Scientist: The target is an L,D-transpeptidase from Gammaproteobacteria: MNSIHKIFLSSIILILSSCASNGSFFTSGDPDGDGITKGHGYYVKQRTATGNKVFIFDPRHRSWAAYNENGRLVNTGKGSGGKNWCADIGRSCKTKEGTYQVVREGSAECKSGKYPIKTNGGAPMPYCMHFGHEGYAIHASKDVPDDRNASHGCVRVTLKSAKWLNHDFIDVGTTVIIHPYE

The starting binder is a nanobody, numbered sequentially rather than by an antibody scheme: QVQLQQSGGGLVQAGGSLRLSCAASGRTFGSARTGWFRQAPGKEREFVGGITLLKRKTTYADSVRGRFTISRDDAKATVYLQMNSLKPEDTAVYYCATLVLIRYGGQPIVEYIWGQGTQVTVSS

Backbone model:
């Protein structure tokens, strides 16, 4: 009885250390918050390593995840993709599901070449990271609602997330995966 | 178009060192990133480490961290893999690969270009 009791106390202590969840999962790469919100527990910790970085956006969860070249999850955060319906153009603005690559990055001064439509572009897209061939980008926005997809197709992230993604994580050739809306 | 020529490799005793080279020719060397991969007999190809052009960051697989170092010489268009403290389990064919940005019909496409492979054998 005494040996089992002592072993049980030791196991509890080890479990508490592991349960701290203060590993690199959230602390090293959570630019938007305290590391216990969007993306926490939603994304697998390990994917098959491909030797390429992967950025995932999930429009159902309205979050993103970053995986390094070893397939290890290194950061998550909130994001907002394209609306189900864009009244101003009379159609869906859903960010098309699929697999893409980053083809270009911009600075803090990055601007849309298309929006607003009335001025044929000029809308700020700070720290833009263009992916695919359809005019999509990941970029900073002051409007990243937790509860909806709000853009014309781009993936909006917070300024803190965009800086980290642009400066520290994303390179040309990074894989971008857009999950389905359903 | 980019071509990669690998050199280095061979037979070495456990605890020894080797340096592999990956020299690029063509107009687009270093446009994105270069990675090192290895494939042991009967196993899947695995990531060893990589280096980016823009941010000059290196990343290593856990199995080689602290033993292997990647560097680049932009003047020679060459990426190096310095392998120290070699172990028998490091025996494999080593490949370098470079991501390049190319234009096809005016649209950018990202593509991996692979080297020919270099055998590394570590005896116990």
């Amino acid at each position: 009885m005494n040996s089992i009791h002592k072993i049980f106390l030791s196991s509890i202590i080890l479990i508490l250390s592991s349960c701290a969840s203060n590993g690199s999962f959230f602390t090293s790469g959570d630019p938007d918050g305290d590391g216990i919100t969007k993306g926490h527990g939603y994304y697998v910790k390990q994917r098959t390593a491909t030797g390429n970085k992967v950025f995932i956006f999930d429009p159902r969860h309205r979050s993103w995840a970053a995986y390094n070249e070893n397939g290890r999850l290194v950061n998550t955060g909130k994001g907002s993709g394209g609306k189900n319906w864009c009244a101003d153009i009379g159609r869906s603005c859903k960010t098309k599901e699929g697999t893409y690559q980053v083809v270009r990055e911009g600075s803090a001064e990055c601007k849309s070449g298309k929006y607003p439509i009335k001025t044929n572009g000029g809308a700020p897209m700070p720290y833009c990271m263009h992916f695919g061939h359809e005019g999509y980008a990941i970029h900073a926005s002051k409007d990243v609602p937790d509860d909806r997809n709000a853009s014309h197709g781009c993936v909006r992230v917070t300024l803190k997330s965009a800086k980290w993604l642009n400066h520290d994580f994303i390179d040309v050739g990074t894989t971008v995966i857009i999950h389905p809306y359903e | 178009q980019v071509q990669l020529q690998q050199s280095g490799g061979g037979l070495v005793q456990a605890g020894g060192s080797l340096r592999l080279s990956c020299a690029a020719s063509g107009r687009t060397f270093g446009s994105a990133r270069t990675g090192w991969f290895r494939q042991a007999p009967g196993k899947e190809r695995e990531f060893v480490g990589g280096i980016t052009l823009l941010k000059r960051k290196t990343t290593y697989a856990d199995s080689v961290r602290g033993r292997f170092t990647i560097s680049r010489d932009d003047a020679k268009a060459t990426v190096y893999l310095q392998m120290n403290s070699l172990k028998p389990e490091d025996t494999a064919v080593y490949y370098c690969a470079t991501l390049v940005l190319i234009r096809y019909g005016g649209q950018p496409i990202v593509e991996y270009i692979w080297g020919q492979g270099t055998q590394v054998t570590v005896s116990s």

How does it sit?

Colleague: Its CDR3 lies against the target's Gln101, Val103, His133 and Gly173, while CDR1 touches Gly51 and Val172. CDR2 meets the target's acidic Glu69, Glu105 and Asp171. The framework contributes too, with Phe37 and Phe47 against target Gly51 and Asp62 paired with target Arg72. All structures here are computed, and each verdict on binding comes from assessing those models, not from measurement.

Scientist: The first step combines p.Thr59Trp and p.Leu101Pro in the binder. Thr59 in CDR2 hydrogen-bonds to and rests against target Glu69; Leu101 in CDR3 grazes target Val103 and Val172. What happens?

Colleague: The pair is predicted to be deleterious, with no reliable binding arrangement. Tryptophan may crowd Glu69, or proline may distort CDR3. The starting design stays the baseline.

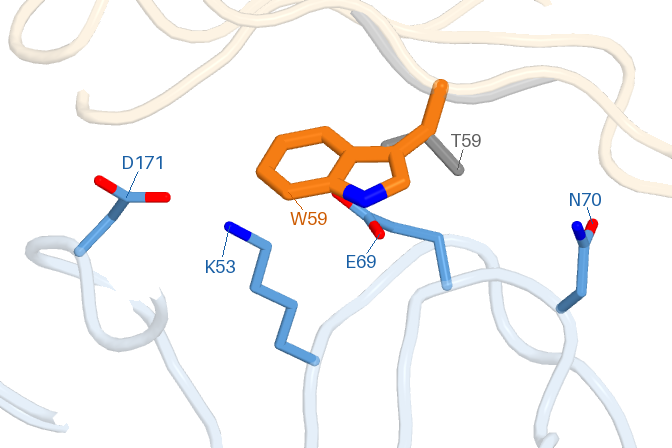
The p.Thr59Trp mutation overlaid on the earlier pose near target Glu69 and Asn70, with the old side chain gray, the new one orange and target residues blue. In every panel, a dashed line is a polar contact in that particular model; only those that persist from model to model count as bonds in the text.

Scientist: What about p.Arg33Tyr, p.Gln107Pro and p.Ile109Ala? Arg33 in CDR1 hydrogen-bonds to target Gly51's backbone, and the other two, in CDR3, brush target His133.

Colleague: Together they are predicted to be strongly harmful, and the model cannot place the binder reliably. Losing arginine's hydrogen bond is a plausible cause, though any of the three could contribute.

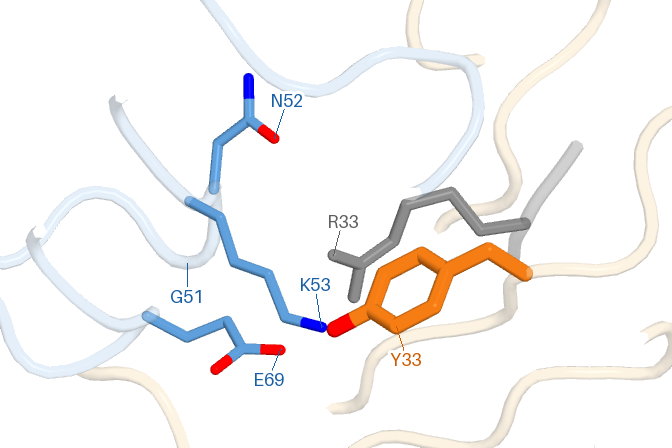
The p.Arg33Tyr mutation near target Gly51, Asn52 and Glu69.

Scientist: And p.Arg33Asn with p.Gln107Arg, again replacing the residues beside target Gly51 and His133?

Colleague: That is predicted to be harmful, with the docking uncertain. Asparagine can hydrogen-bond but may lack arginine's reach; the new charge at 107 could also matter.

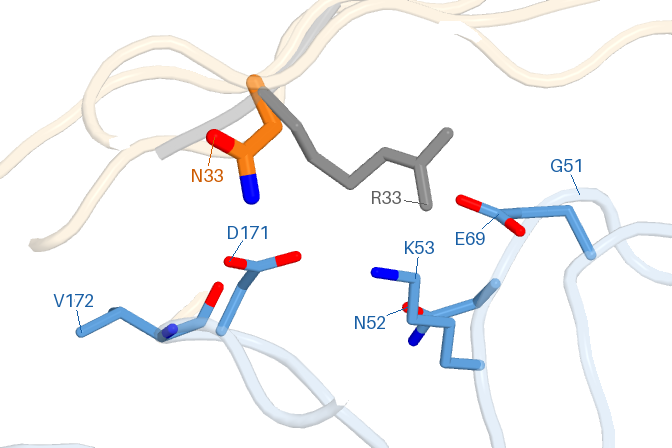
The p.Arg33Asn mutation overlaid on the earlier pose near target Gly51, Glu69 and Asp171.

Scientist: How does p.Thr59Pro fare alone, where threonine bonds to target Glu69?

Colleague: It is predicted to be deleterious, and no dependable pose emerges. Proline has no hydroxyl to offer and constrains the backbone, possibly disturbing this edge of CDR2.

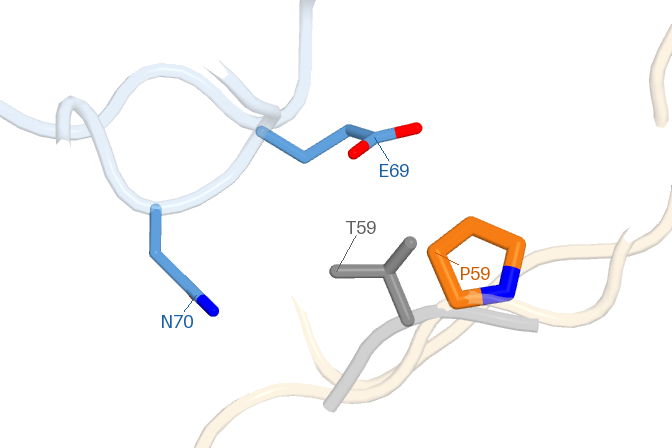
The p.Thr59Pro mutation beside target Glu69 and Asn70.

Scientist: Next is p.Tyr112Gln in CDR3, where tyrosine has no consistent contact with the target.

Colleague: This mutation is predicted to be strongly beneficial and enters the baseline. Glutamine has no consistent partner in this comparison either, so the contacts don't explain the gain.

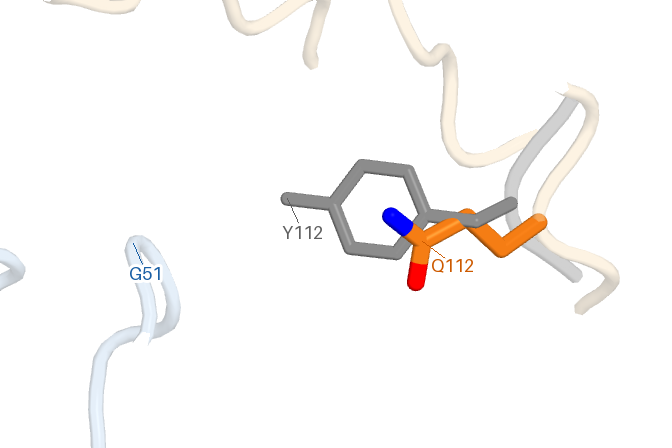
The p.Tyr112Gln mutation near target Gly51.

Scientist: Then p.Leu99Phe and p.Leu101Tyr, both in CDR3? Leu99 rests on target Gly173, and Leu101 now lies against target Val103 and Val172.

Colleague: The combination is predicted to be harmful. Phe99 keeps the Gly173 contact, and Tyr101 hydrogen-bonds to Val103's backbone in place of leucine's packing. Elsewhere, binder Arg33 gains contact with target Asp171, but Thr59 loses target Glu69 and Phe47 loses target Gly51. The larger rings may shift how the binder sits.

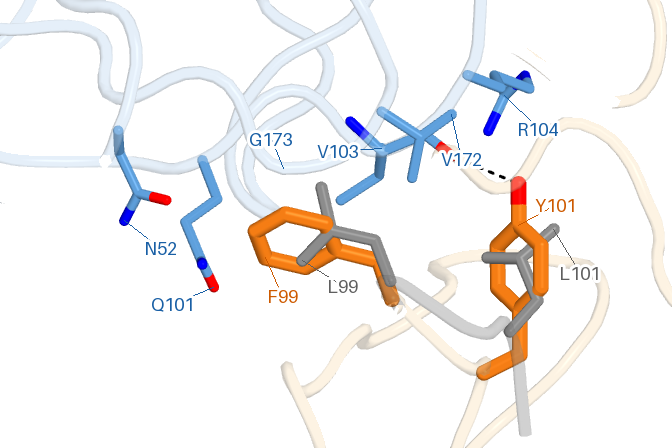
The p.Leu99Phe and p.Leu101Tyr mutations near target Val103, Val172 and Gly173, with the old binder overlaid on the new pose.

Scientist: What does p.Leu101Phe do by itself against those same target valines?

Colleague: It is predicted to be severely deleterious, leaving no trustworthy pose. A rigid ring probably fits there less well than branched leucine. Tyrosine's hydrogen bond may have partly compensated in the previous step, though position 99 also differed.

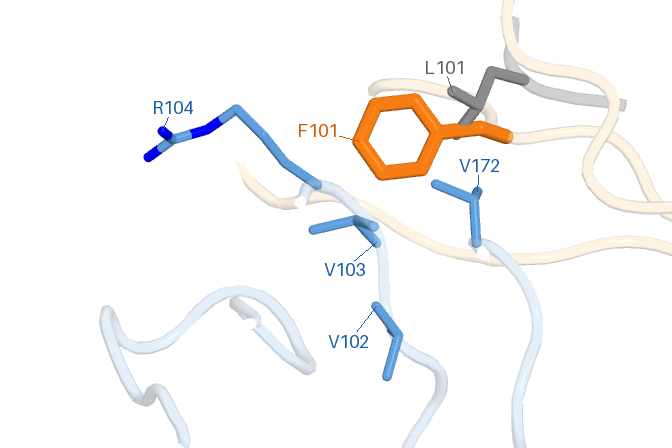
The p.Leu101Phe mutation overlaid on the earlier pose near target Val103 and Val172.

Scientist: Consider p.Lys55Gly with p.Thr59Ile. Lys55 in CDR2 forms salt bridges with target Glu105 and Asp171, hydrogen-bonds to the backbones of Asn166 and Ile170, and leans on His167. Thr59 bonds to target Glu69.

Colleague: These are predicted to be very harmful together, and the binder's placement becomes uncertain. Glycine removes the charge and isoleucine the hydroxyl; either loss could matter on this acidic surface.

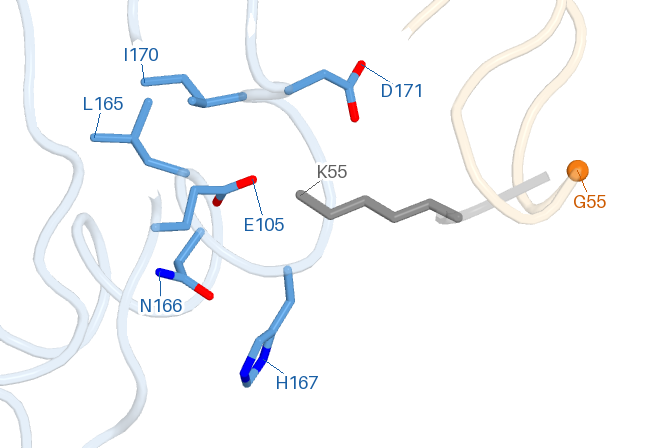
The p.Lys55Gly mutation overlaid on the earlier pose near target Glu105, His167 and Asp171.

Scientist: And p.Leu99Ser, where leucine covers target Gly173?

Colleague: The change is predicted to be strongly deleterious. Serine makes no lasting contact, and binder Leu101 loses target Val172. Leu99 seems to supply hydrophobic bulk that both covers the glycine and supports nearby packing.

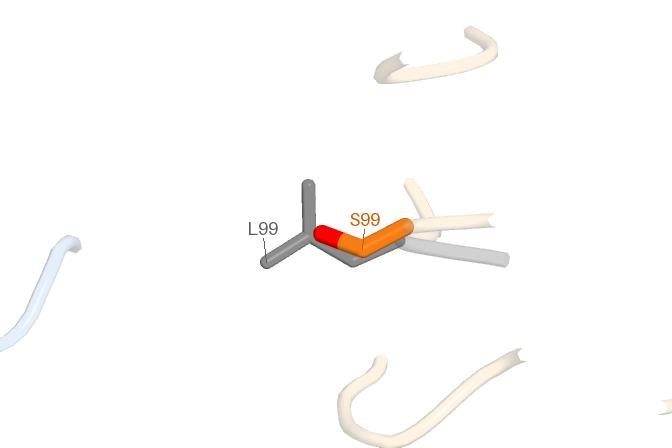
The p.Leu99Ser mutation, with the old binder overlaid on the new pose and no target residue close enough to draw.

Scientist: What about p.Ala32Leu and p.Arg33Trp in CDR1? In this baseline Ala32 has no regular partner, and Arg33 only skims target Gly51 and Asn52.

Colleague: This step is predicted to be highly harmful, with no convincing pose. Every variant replacing Arg33 has fared worse, suggesting its long, charged side chain matters, but each carries other mutations too.

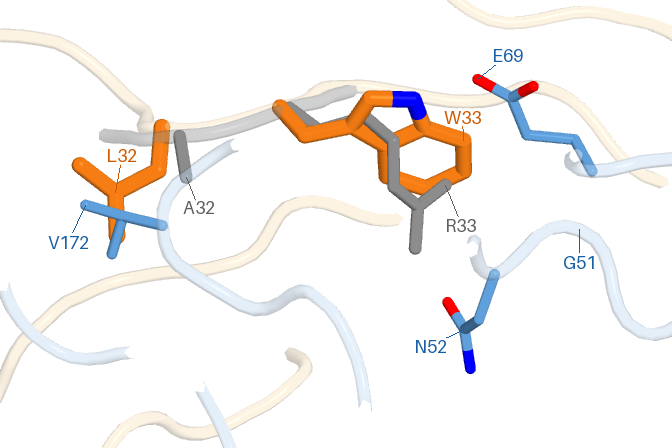
The p.Arg33Trp and p.Ala32Leu mutations overlaid on the earlier pose near target Gly51, Asn52 and Val172.

Scientist: How about p.Lys55Arg, at the lysine bridging target Glu105 and Asp171?

Colleague: Although it keeps the charge, it is predicted to be strongly deleterious. Arginine holds none of lysine's contacts steadily. Its broad, flat tip may not fit where a compact amino group reaches both acids and the target backbone.

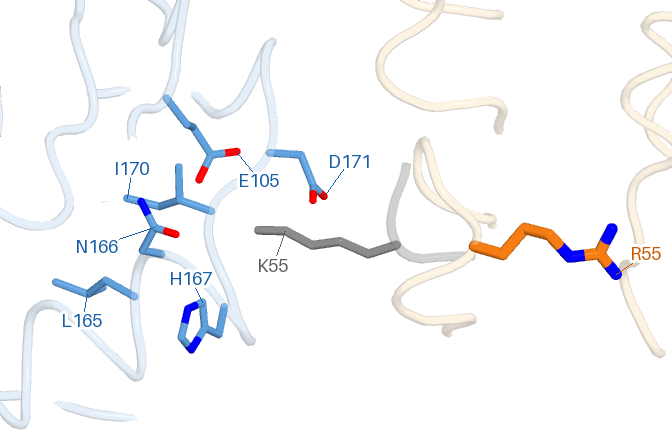
The p.Lys55Arg mutation near target Glu105, Asn166, Ile170 and Asp171.

Scientist: Now p.Val110Ala in CDR3. Valine sits against target Gln101 and Gly173.

Colleague: That mutation is predicted to be very harmful, and the model finds no secure placement. Alanine is probably too short to fill the space against these target strands.

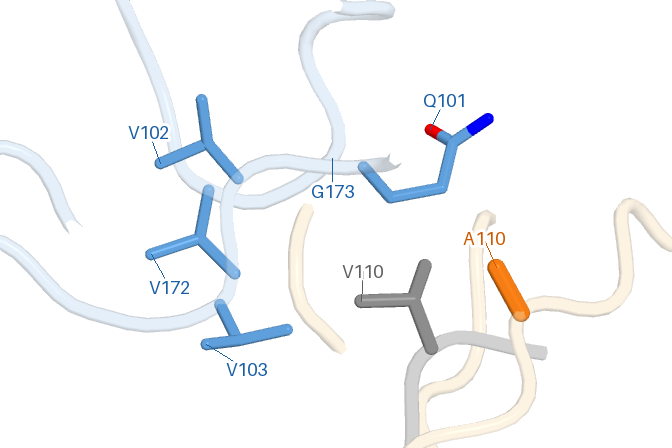
The p.Val110Ala mutation near target Gln101 and Gly173.

Scientist: Next come p.Phe29Asp and p.Pro108Leu. Phe29 in CDR1 makes no sustained contact; Pro108 in CDR3 touches target Val103 and hydrogen-bonds through its backbone to His133.

Colleague: The pair is predicted to be helpful, and both join the baseline. Asp29 stays unengaged and Leu108 only grazes Val103 and His133, while binder Gln107 settles against His133. CDR3 may have adjusted, but the contacts don't show which mutation helps.

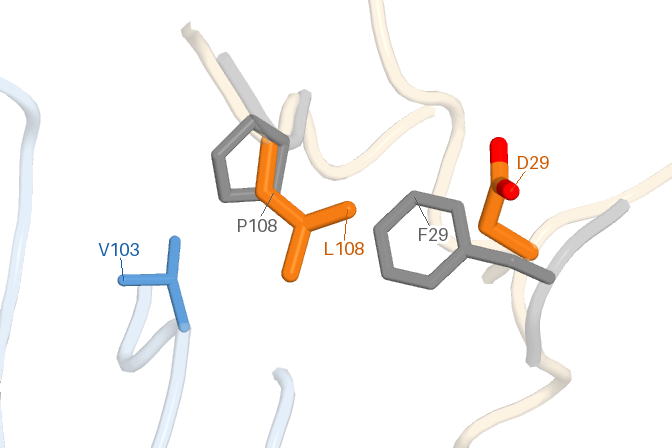
The p.Pro108Leu and p.Phe29Asp mutations, with target Val103 drawn and the old binder overlaid on the new pose.

Scientist: And p.Thr52Asn, p.Ile109Val and p.Gln112Lys? Thr52 in CDR2 brushes target Asp171, and Ile109 rests on target His133. Gln112 now lies against target Phe26 and hydrogen-bonds to its backbone.

Colleague: The trio is predicted to be deleterious. The binder shifts, and Asn52 gains a hydrogen bond to Asp171. However, Val109 leaves His133, and Lys112 gives up Phe26 for a faint touch on the target's own Asn52. Those losses may outweigh the new bond.

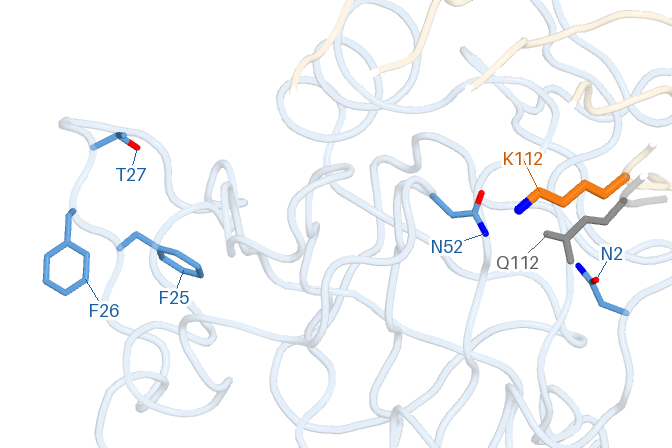
The p.Gln112Lys mutation near target Phe25, Phe26 and Asn52.

Scientist: What of p.Thr59Gly? Threonine now touches target Glu69 without the hydrogen bond.

Colleague: It is predicted to be strongly harmful. Glycine scarcely reaches Glu69, and binder Arg33 loses a hydrogen bond to target Asn52. As with proline, the cost may come from losing threonine's shape and its support of the local backbone.

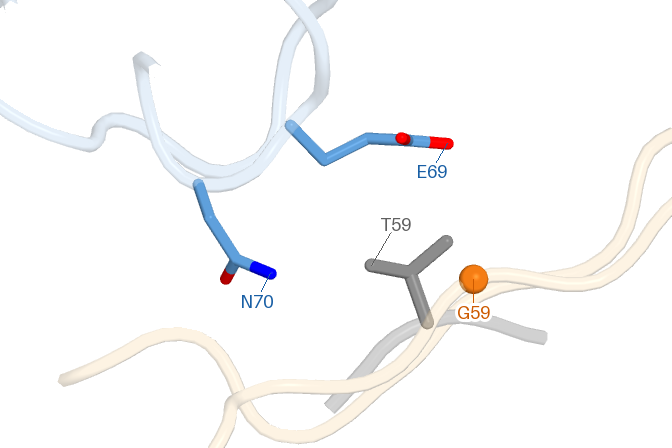
The p.Thr59Gly mutation beside target Glu69 and Asn70.

Scientist: How do p.Ala32Leu, p.Leu54Arg and p.Gln107Pro fare? Ala32 now contacts target Val172, Leu54 in CDR2 has no stable partner, and Gln107 lies on target His133.

Colleague: Collectively they are predicted to be beneficial, making a new baseline. Leu32 and Pro107 keep those partners, and Arg54 has none. Binder Phe47 gains target Ala49, while Arg33 loses its bond to target Asn52. Leucine may cover Val172 better, but no mutation can be credited alone. Both Leu32 and Pro107 appeared in earlier setbacks, which adds to the suspicion that replacing Arg33 caused those.

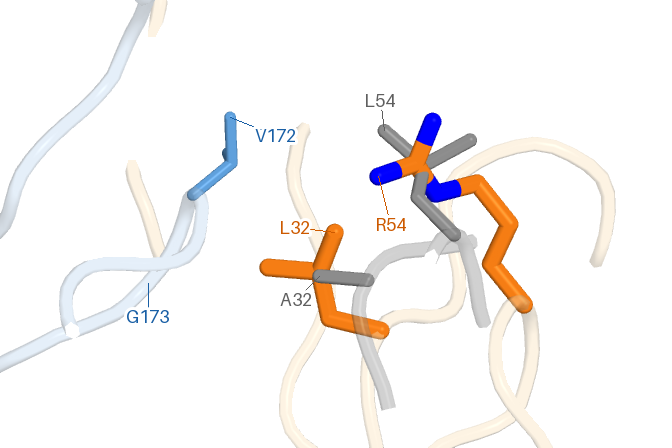
The p.Ala32Leu and p.Leu54Arg mutations, with target Val172 and Gly173 drawn.

Scientist: Which design is best overall?

Colleague: This baseline, carrying p.Phe29Asp, p.Ala32Leu, p.Leu54Arg, p.Gln107Pro, p.Pro108Leu and p.Tyr112Gln. It has a confidently modelled interface and is predicted to bind far better than the start: QVQLQQSGGGLVQAGGSLRLSCAASGRTDGSLRTGWFRQAPGKEREFVGGITLRKRKTTYADSVRGRFTISRDDAKATVYLQMNSLKPEDTAVYYCATLVLIRYGGPLIVEQIWGQGTQVTVSS

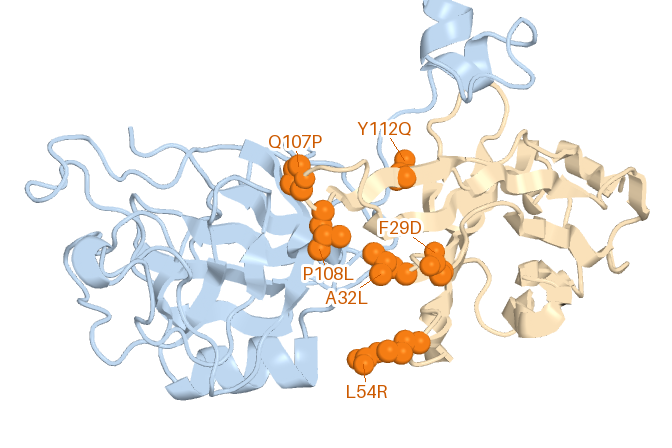
The final complex, with the target pale blue, the binder pale orange and side chains differing from the start as orange spheres.

Scientist: So what does this target want from a binder?

Colleague: The predictions favor aliphatic side chains against the target's Gln101, Val103, Val172 and Gly173, especially binder Leu99, Leu101 and Val110, with Leu32 and Leu108 alongside. The target's Asn22 to Phe26 loop forms another modelled anchor: binder Gln112 hydrogen-bonds to its backbone, while Phe37, Arg45 and Trp114 gather around its phenylalanines.

On the acidic surface, they favor lysine at binder position 55, paired with target Asp171, and threonine at 59 against Glu69. Arginine at 33, which finally bridges both acids, also looks worth keeping, though it is never changed alone.

They argue against shrinking binder positions 99 or 110, an aromatic ring at 101, proline or glycine at 59, and arginine at 55, where the right charge alone appears insufficient.